# Tuning a minibinder against a Nannocystis DUF2505 protein

The starting design was a 78-residue minibinder with an acidic N-terminal loop, two helices and a pair of strands. It sat with both helices against a largely hydrophobic surface of its target, a DUF2505 domain-containing protein from Nannocystis. All structures and binding effects here were predicted by computer, not measured.

Target (possibly one domain of the protein): MKFTIRHPYAIEPEPFWREVFFDHDYNEKLYKKGLEFEAFDVVEETSPPDGRKTRKVRVTPKIDAPAAIRKVLGDSVSYVEEGRLEVAGPNAPKWIARVLPSKLADKTTIKAEMWLERTGPGQSDRVVEFEIEVKMFGVGGMVEKFLEKTMRESYQKAADYTNQWLRANGKASS

Starting binder: GEEDEEDEEDEEELSPEAAEIVRELFRAFEEAEEYLEENDEDEVTIEVNGITFTVRRGNPQNGMLALALLDEILERDR

A model of the two together, with the target as the first chain:
Amino acid sequence: MKFTIRHPYAIEPEPFWREVFFDHDYNEKLYKKGLEFEAFDVVEETSPPDGRKTRKVRVTPKIDAPAAIRKVLGDSVSYVEEGRLEVAGPNAPKWIARVLPSKLADKTTIKAEMWLERTGPGQSDRVVEFEIEVKMFGVGGMVEKFLEKTMRESYQKAADYTNQWLRANGKASS
Amino acid sequence: GEEDEEDEEDEEELSPEAAEIVRELFRAFEEAEEYLEENDEDEVTIEVNGITFTVRRGNPQNGMLALALLDEILERDR
């Protein structure tokens, strides 16, 4: 399935990509405080002179469960996010990313494309196009709809926190 | 009996029991999230297939947690 998520950001596109999206403090706080993940670990990151940045991160959810259940799940709840910045073409700069779950990865495709559209002085919309496919005959659509719902809720929370961080760090326009 | 539908290589058939587990698990997560939204609450504890855990509102973790739990539950039934 494909869907689009759009949220207002209190920053223009150029300063967002230059100063915010790849900032380690922003990402640490977004994931751990804003989204309440247990861990956010940068596995690999490149920043070539032509601006085609790449990033691979491992994200570890916080498991609210008894110790026996947490031991059984272990590393299976962690997942990898990897992406690259496309610096030319429609809607550039555009972040091209995929999510690689630890389990059921052979049946699950989660891809995202993210960019910003200027809406006025100091203002933009963060736009994300998702593609989710779950290859489970008869029930894949149910799983896809649940993942869509969780992504919509999560990206709303991420947008709210992003604007809070921008204001707290003197990056918001007005 | 198992039917031969391997000429469509993009999707894997589940047994009726496995498909019911998928439906039960994701329905439970969806009901938990609806409860949290309707009651403006941050978290609720649920039990699915003998596993107890806490669902938090608007958390990207819920999708990946559900996938991990699904895999664990399906392996326990083997």

Helix 1 lay along target V139, M142, V143 and F146. Helix 2 reached from target L35 and F37 across to L73, L104 and M136, while the acidic loop ran past target K107 and F137. Each mutant was compared with the reference, meaning the best design so far. Residues are the binder's unless marked as the target's.

## The helices and the acidic loop

The first mutant combined Q61R and R76F. Q61 hydrogen-bonded to the backbone of target L35, E36 and K62 and rested against target F37 and P61, while R76 only grazed target V72. What this pair did to predicted binding was reduce it. R61 kept only target P61 and K62, and F76 found no steady partner. Glutamine's amide probably fitted those backbone groups better than the longer arginine could.

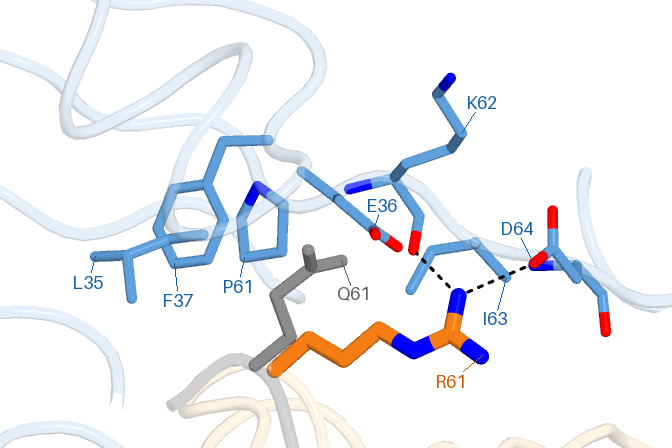
Q61R near target L35, E36, F37, P61 and K62, with the old side chain gray, the new one orange and target residues blue. The close-ups each come from a single predicted structure, whose polar contacts are dashed; the text follows the consensus of the predictions, so the two can differ.

Next came A19V and F26A. A19 brushed target V139, and F26 lay against target M142, V143 and F146. Predicted binding worsened sharply, and no reliable bound arrangement emerged. Removing a large ring from that hydrophobic patch was the likelier cause, though A19V was not tested alone.

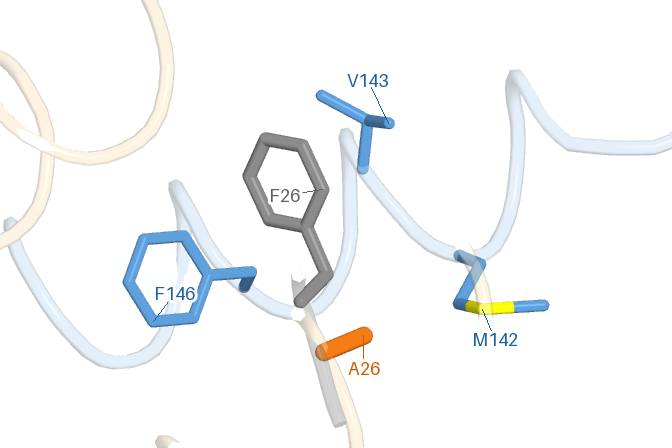
F26A beside target M142, V143 and F146.

E12L, M64V and L69R went in together. E12 had a salt bridge to target K107 and a backbone hydrogen bond to target F137, M64 touched target Y79 and P101, and L69 met target L73. Here, modelled binding stayed about where it was. L12 traded the salt bridge for contact with target M136 and a further backbone bond, V64 touched target F37 and Y79, and R69 shifted to target V77. Gains may have offset losses.

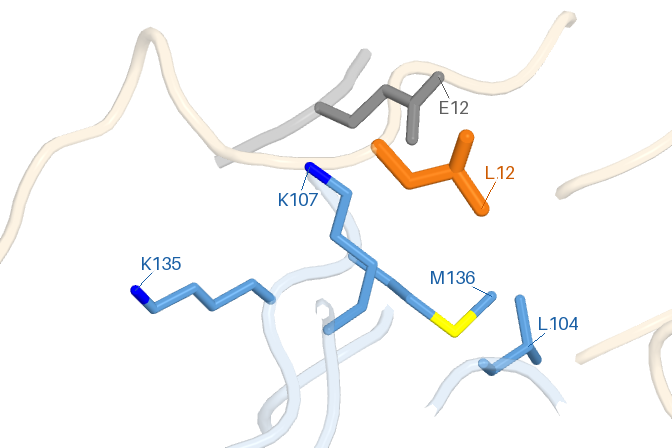
E12L among target L104, K107, K135 and M136.

Another mutant carried E11G, G58F and D71A. E11 leaned on target K135 and F137, G58 skimmed target E153, S154 and K157, and D71 lay against target K103 and L104. The effect on predicted binding was essentially nothing. G11 barely reached the target, F58 bonded to target K157 through its backbone, and A71 kept the aspartate's partners. Neither acid seemed essential.

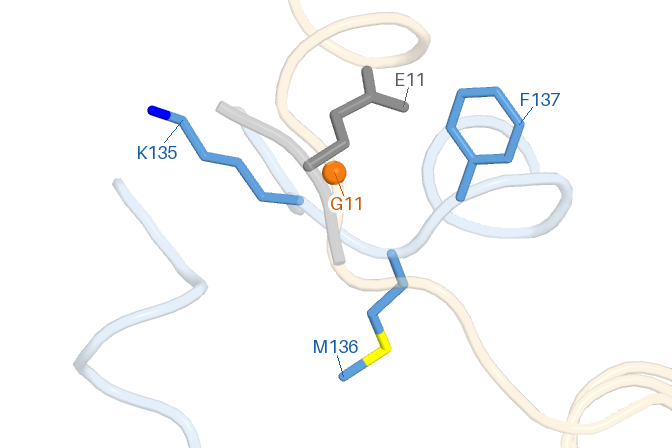
E11G near target K135, M136 and F137.

D10R and E30R reversed two charges. D10 had only grazed target K135, and E30 target F146 and K149. Computed binding with this pair worsened. R10 had no steady contact, R30 brushed target M142 and F146, and E11 came off target F137. Positive charge near the target's lysines may have been unfavorable.

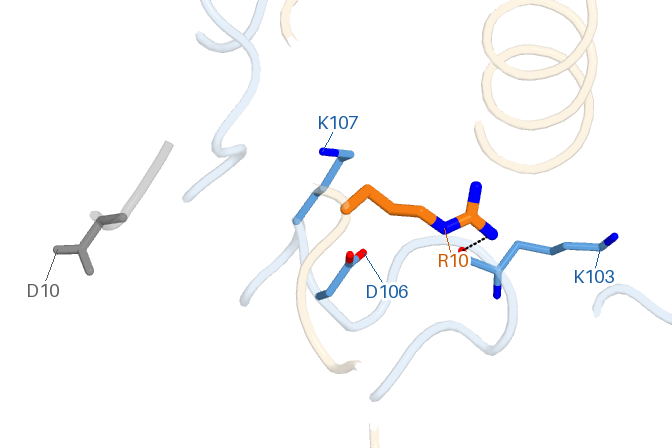
D10R, with the old binder laid onto the new pose, near target K103, D106 and K107.

E13N and F29E followed. E13 barely reached target F137, whereas F29 sat against target F146. For this mutant, predicted binding got worse. N13 and E29 kept the same partners, but E33 lost target F146. A carboxylate was probably a poor substitute for a ring beside that phenylalanine.

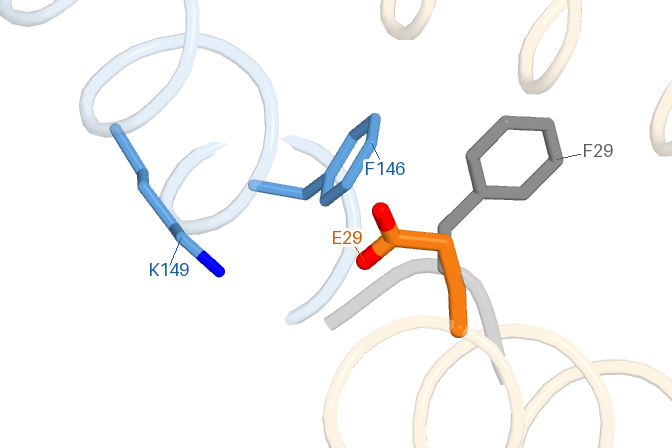
F29E beside target F146 and K149.

## The strands, loops and helix 2

E11G, V22I and P60T were tried together. E11 touched target K135 and F137, V22 touched target V139, and P60 rested on target L35, F37 and S154. What they did to predicted binding was improve it, and this mutant became the reference. G11 made no steady contact, I22 stayed on target V139, and T60 hydrogen-bonded to target S154. L14, L65 and L67 also picked up hydrophobic contacts. The new hydroxyl or the larger isoleucine could have helped, but neither was isolated.

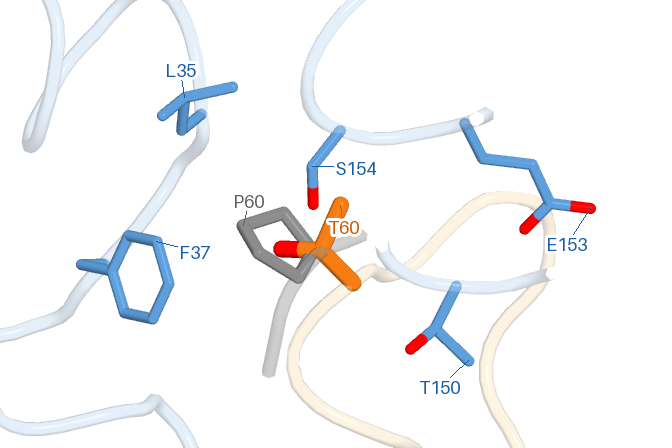
P60T among target L35, F37, T150, E153 and S154.

E6Y and F53D changed two residues without steady target contacts. Modelled binding worsened greatly. Y6 still had no partner, D53 grazed target A65, and L65 lost target I63. These contacts hardly explained so large a drop. Possibly an acid in place of a phenylalanine in strand 2 unsettled the binder's own fold.

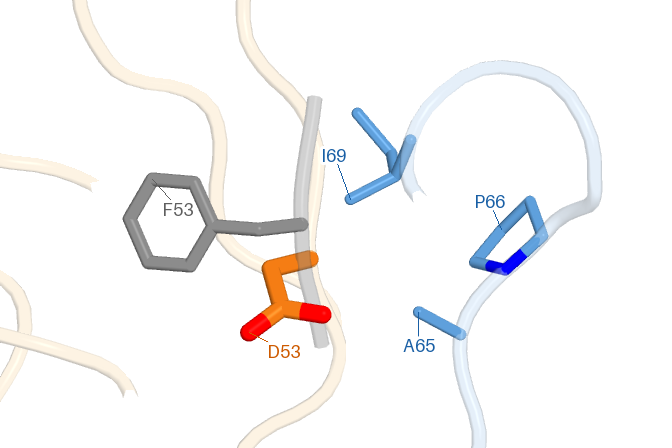
F53D near target A65, P66 and I69.

Then came N59S and L70I. N59 lightly touched target K62 and K157, and L70 nestled against target L104, M136 and V143. This time predicted binding got better, and both mutations were carried forward. S59 remained peripheral and I70 kept the same partners, while N62 gained target F146 and L67 gained target L104. Helix 2 may have seated more snugly, through either mutation.

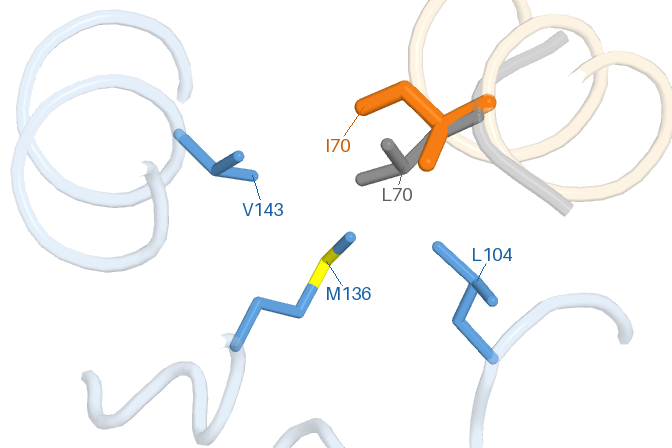
L70I against target L104, M136 and V143.

L14S was paired with A66R. L14 skimmed target F137 and V139, and A66 faced target F146. The predicted effect was a large loss of binding. S14 hydrogen-bonded to the backbone of target F137, and R66 still touched target F146, but F29 was no longer against that ring. A charge in the hydrophobic center was a plausible cause, as was losing the leucine.

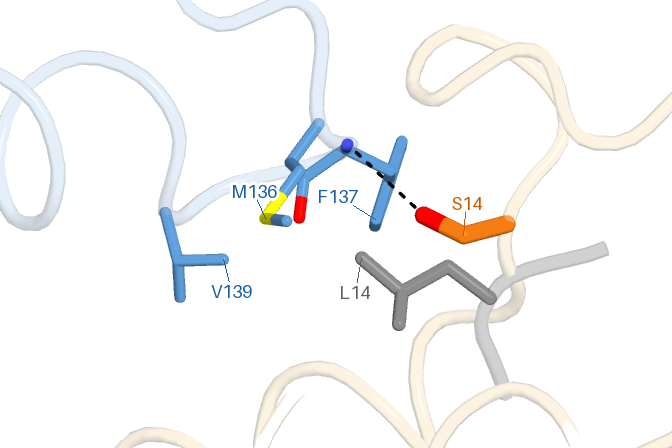
L14S near target M136, F137 and V139.

R57L and G58N altered neighboring loop residues whose backbones both hydrogen-bonded to target K157. Computed binding held. L57 and N58 only brushed that lysine, which suggested the lost bonds had contributed little.

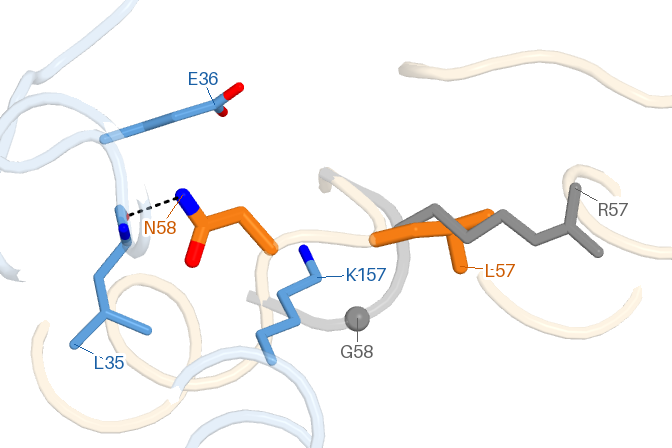
R57L and G58N, with the old binder laid onto the new pose, near target L35, E36 and K157.

## The patch around target F146 and its flanks

F26Y arrived with D71A. F26 contacted target M142, V143 and F146, and D71 contacted target K103 and L104. With these two, predicted binding got much worse. Y26 lost target V143, while A71 kept its partners. Since D71A had been tolerated in an earlier combination, suspicion fell on tyrosine's hydroxyl, which is costly to bury without a hydrogen bond partner.

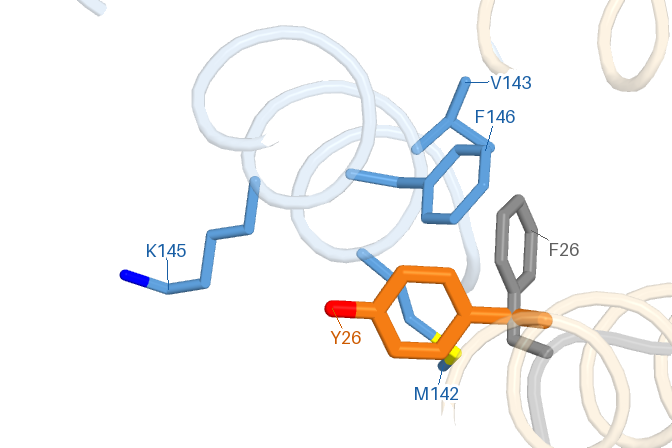
F26Y beside target M142, V143, K145 and F146.

The next pair was E12D and F29W. E12 lay against target K107, and F29 against target F146. What this mutant did to modelled binding was improve it, so it became the reference. D12 formed a salt bridge with target K107 and a backbone bond with target F137, despite sitting near the acidic target D106. W29 stayed on target F146, while T54 lost its hydrogen bonds to target D64. The salt bridge, the broader ring or both may have been responsible.

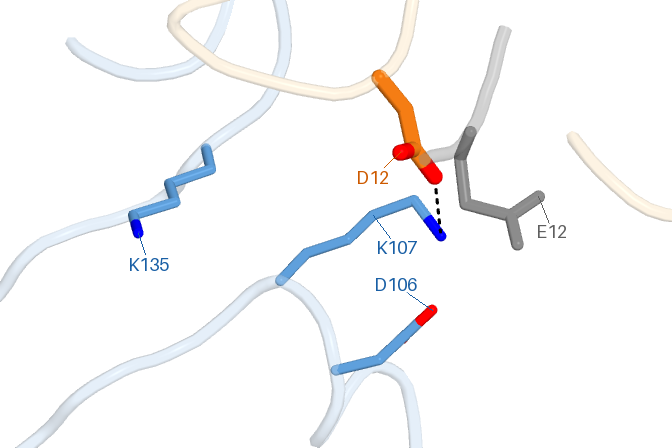
E12D, with the old binder laid onto the new pose, near target D106, K107 and K135.

F26Y was also combined with Q61I. F26 still sat on the hydrophobic patch, and Q61 still bonded to the backbone of target L35, E36 and K62. Predicted binding worsened sharply. Y26 exchanged target V143 for K145, I61 moved over to target F146 and T150, and T60 lost target L35 and S154. Isoleucine's side chain cannot hydrogen-bond, which probably loosened this end of helix 2, though F26Y could also account for the drop.

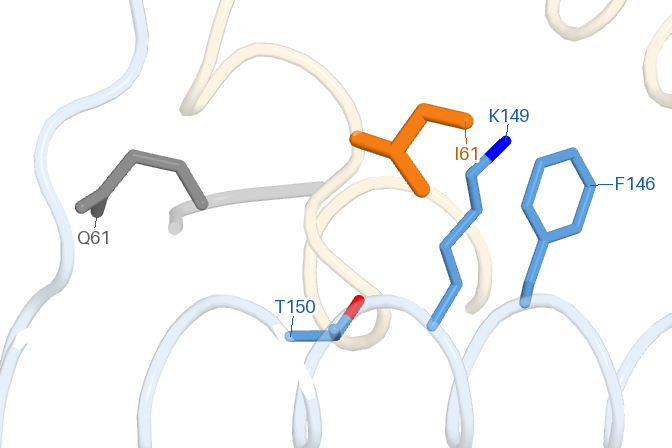
Q61I, with the old binder laid onto the new pose, near target F146, K149 and T150.

E8D, A19R and A66F made up another mutant. E8 had no steady contact, A19 grazed target V139, and A66 touched target F146. Here, expected binding stayed about level. D8 remained free, and R19 lay against target F137 and V139. F66 reached target V143 and F146, but F26 lost the former and N62 the latter, so the added ring seemed mainly to redistribute packing.

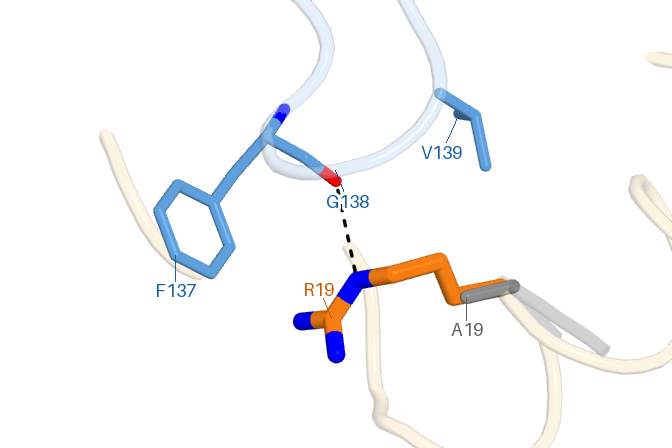
A19R near target F137, G138 and V139.

W29F and E72Q were tested next. W29 rested on target F146, and E72 on target V72. Their effect was to reduce predicted binding. Both new residues kept those partners, and T54 even regained its bonds to target D64. The drop fitted a preference for tryptophan's larger surface at position 29, but E72Q may have shared the blame.

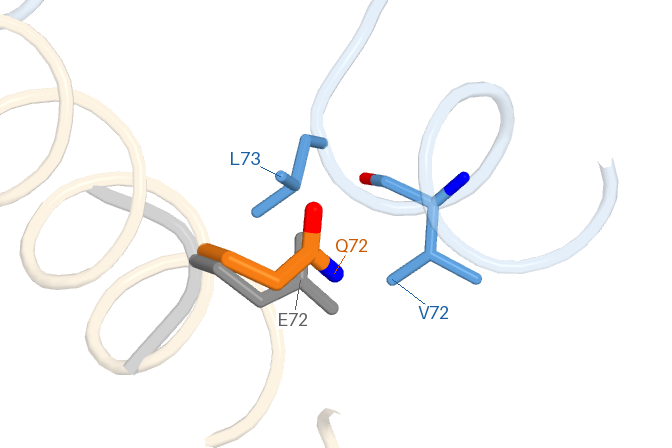
E72Q beside target V72 and L73.

F26Y then appeared with G58R. F26 touched target M142, V143 and F146, and the G58 backbone bonded to target K157. Computed binding worsened. R58 kept that bond and added target E153, while Y26 again lost target V143. Other replacements at 58 had been tolerated, and every mutant containing F26Y had fared worse, which pointed to the tyrosine.

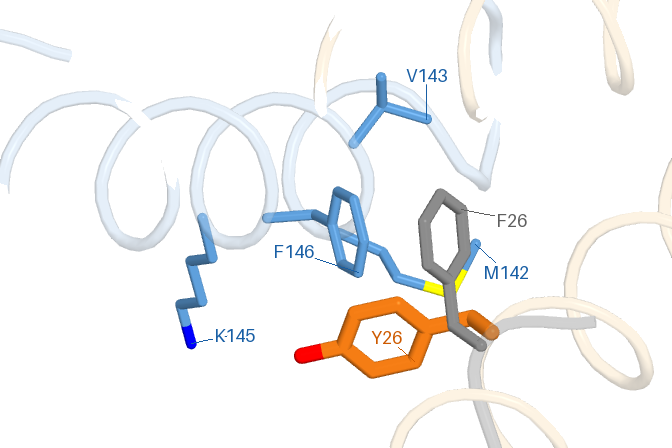
F26Y next to target M142, V143, K145 and F146.

L14I was paired with T54P. L14 touched target M136, and T54 skimmed target P66 and I69. With this pair, predicted binding stayed about where it was. I14 remained on target M136, and P54 settled against target A65. Isoleucine preserved the hydrophobic contact, and T54, already without its bonds to target D64, apparently had little to lose.

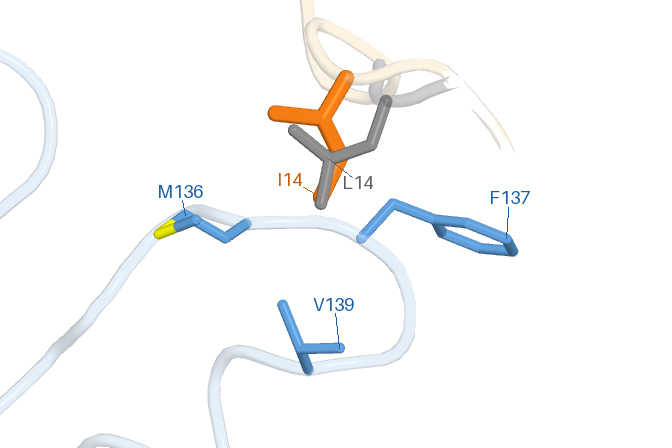
L14I near target M136, F137 and V139.

## The resulting interface

The best design carried E11G, E12D, V22I, F29W, N59S, P60T and L70I. Its predicted binding was far better than the starting design's, and its interface was modelled with confidence.

Final binder: GEEDEEDEEDGDELSPEAAEIIRELFRAWEEAEEYLEENDEDEVTIEVNGITFTVRRGSTQNGMLALALIDEILERDR

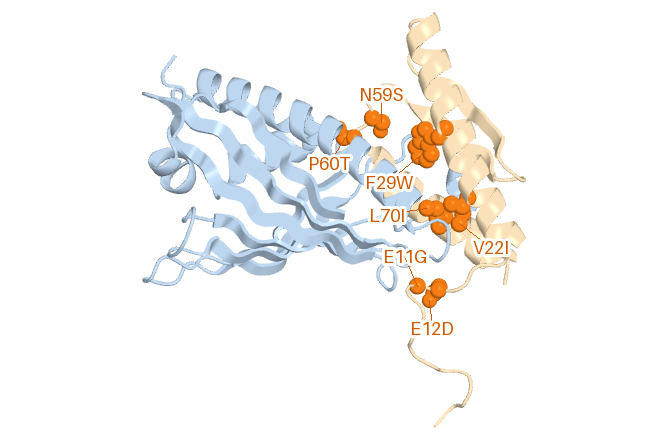
The final complex, with the target pale blue, the binder pale orange and side chains that differ from the start as orange spheres.

Although no mutation was tested alone, the predictions favored a hydrophobic center on target V139, M142, V143 and F146. That meant phenylalanine at 26, a large aromatic such as tryptophan at 29, and aliphatic residues at 22 and 70, with I70 also covering target L104 and M136. Position 66 took alanine or phenylalanine, and 14 took leucine or isoleucine.

Around that center, they favored glutamine at 61 for the backbone of target L35, E36 and K62, threonine at 60 beside target L35 and S154, and aspartate at 12 facing target K107. Positions 11, 54, 57, 58 and 71 appeared more forgiving.

The predictions argued against alanine or tyrosine at 26, replacing Q61, and placing charges at 29 or 66 against target F146. Serine at 14, aspartate at 53 and arginines at 10 and 30 also appeared only in mutants predicted to bind less well.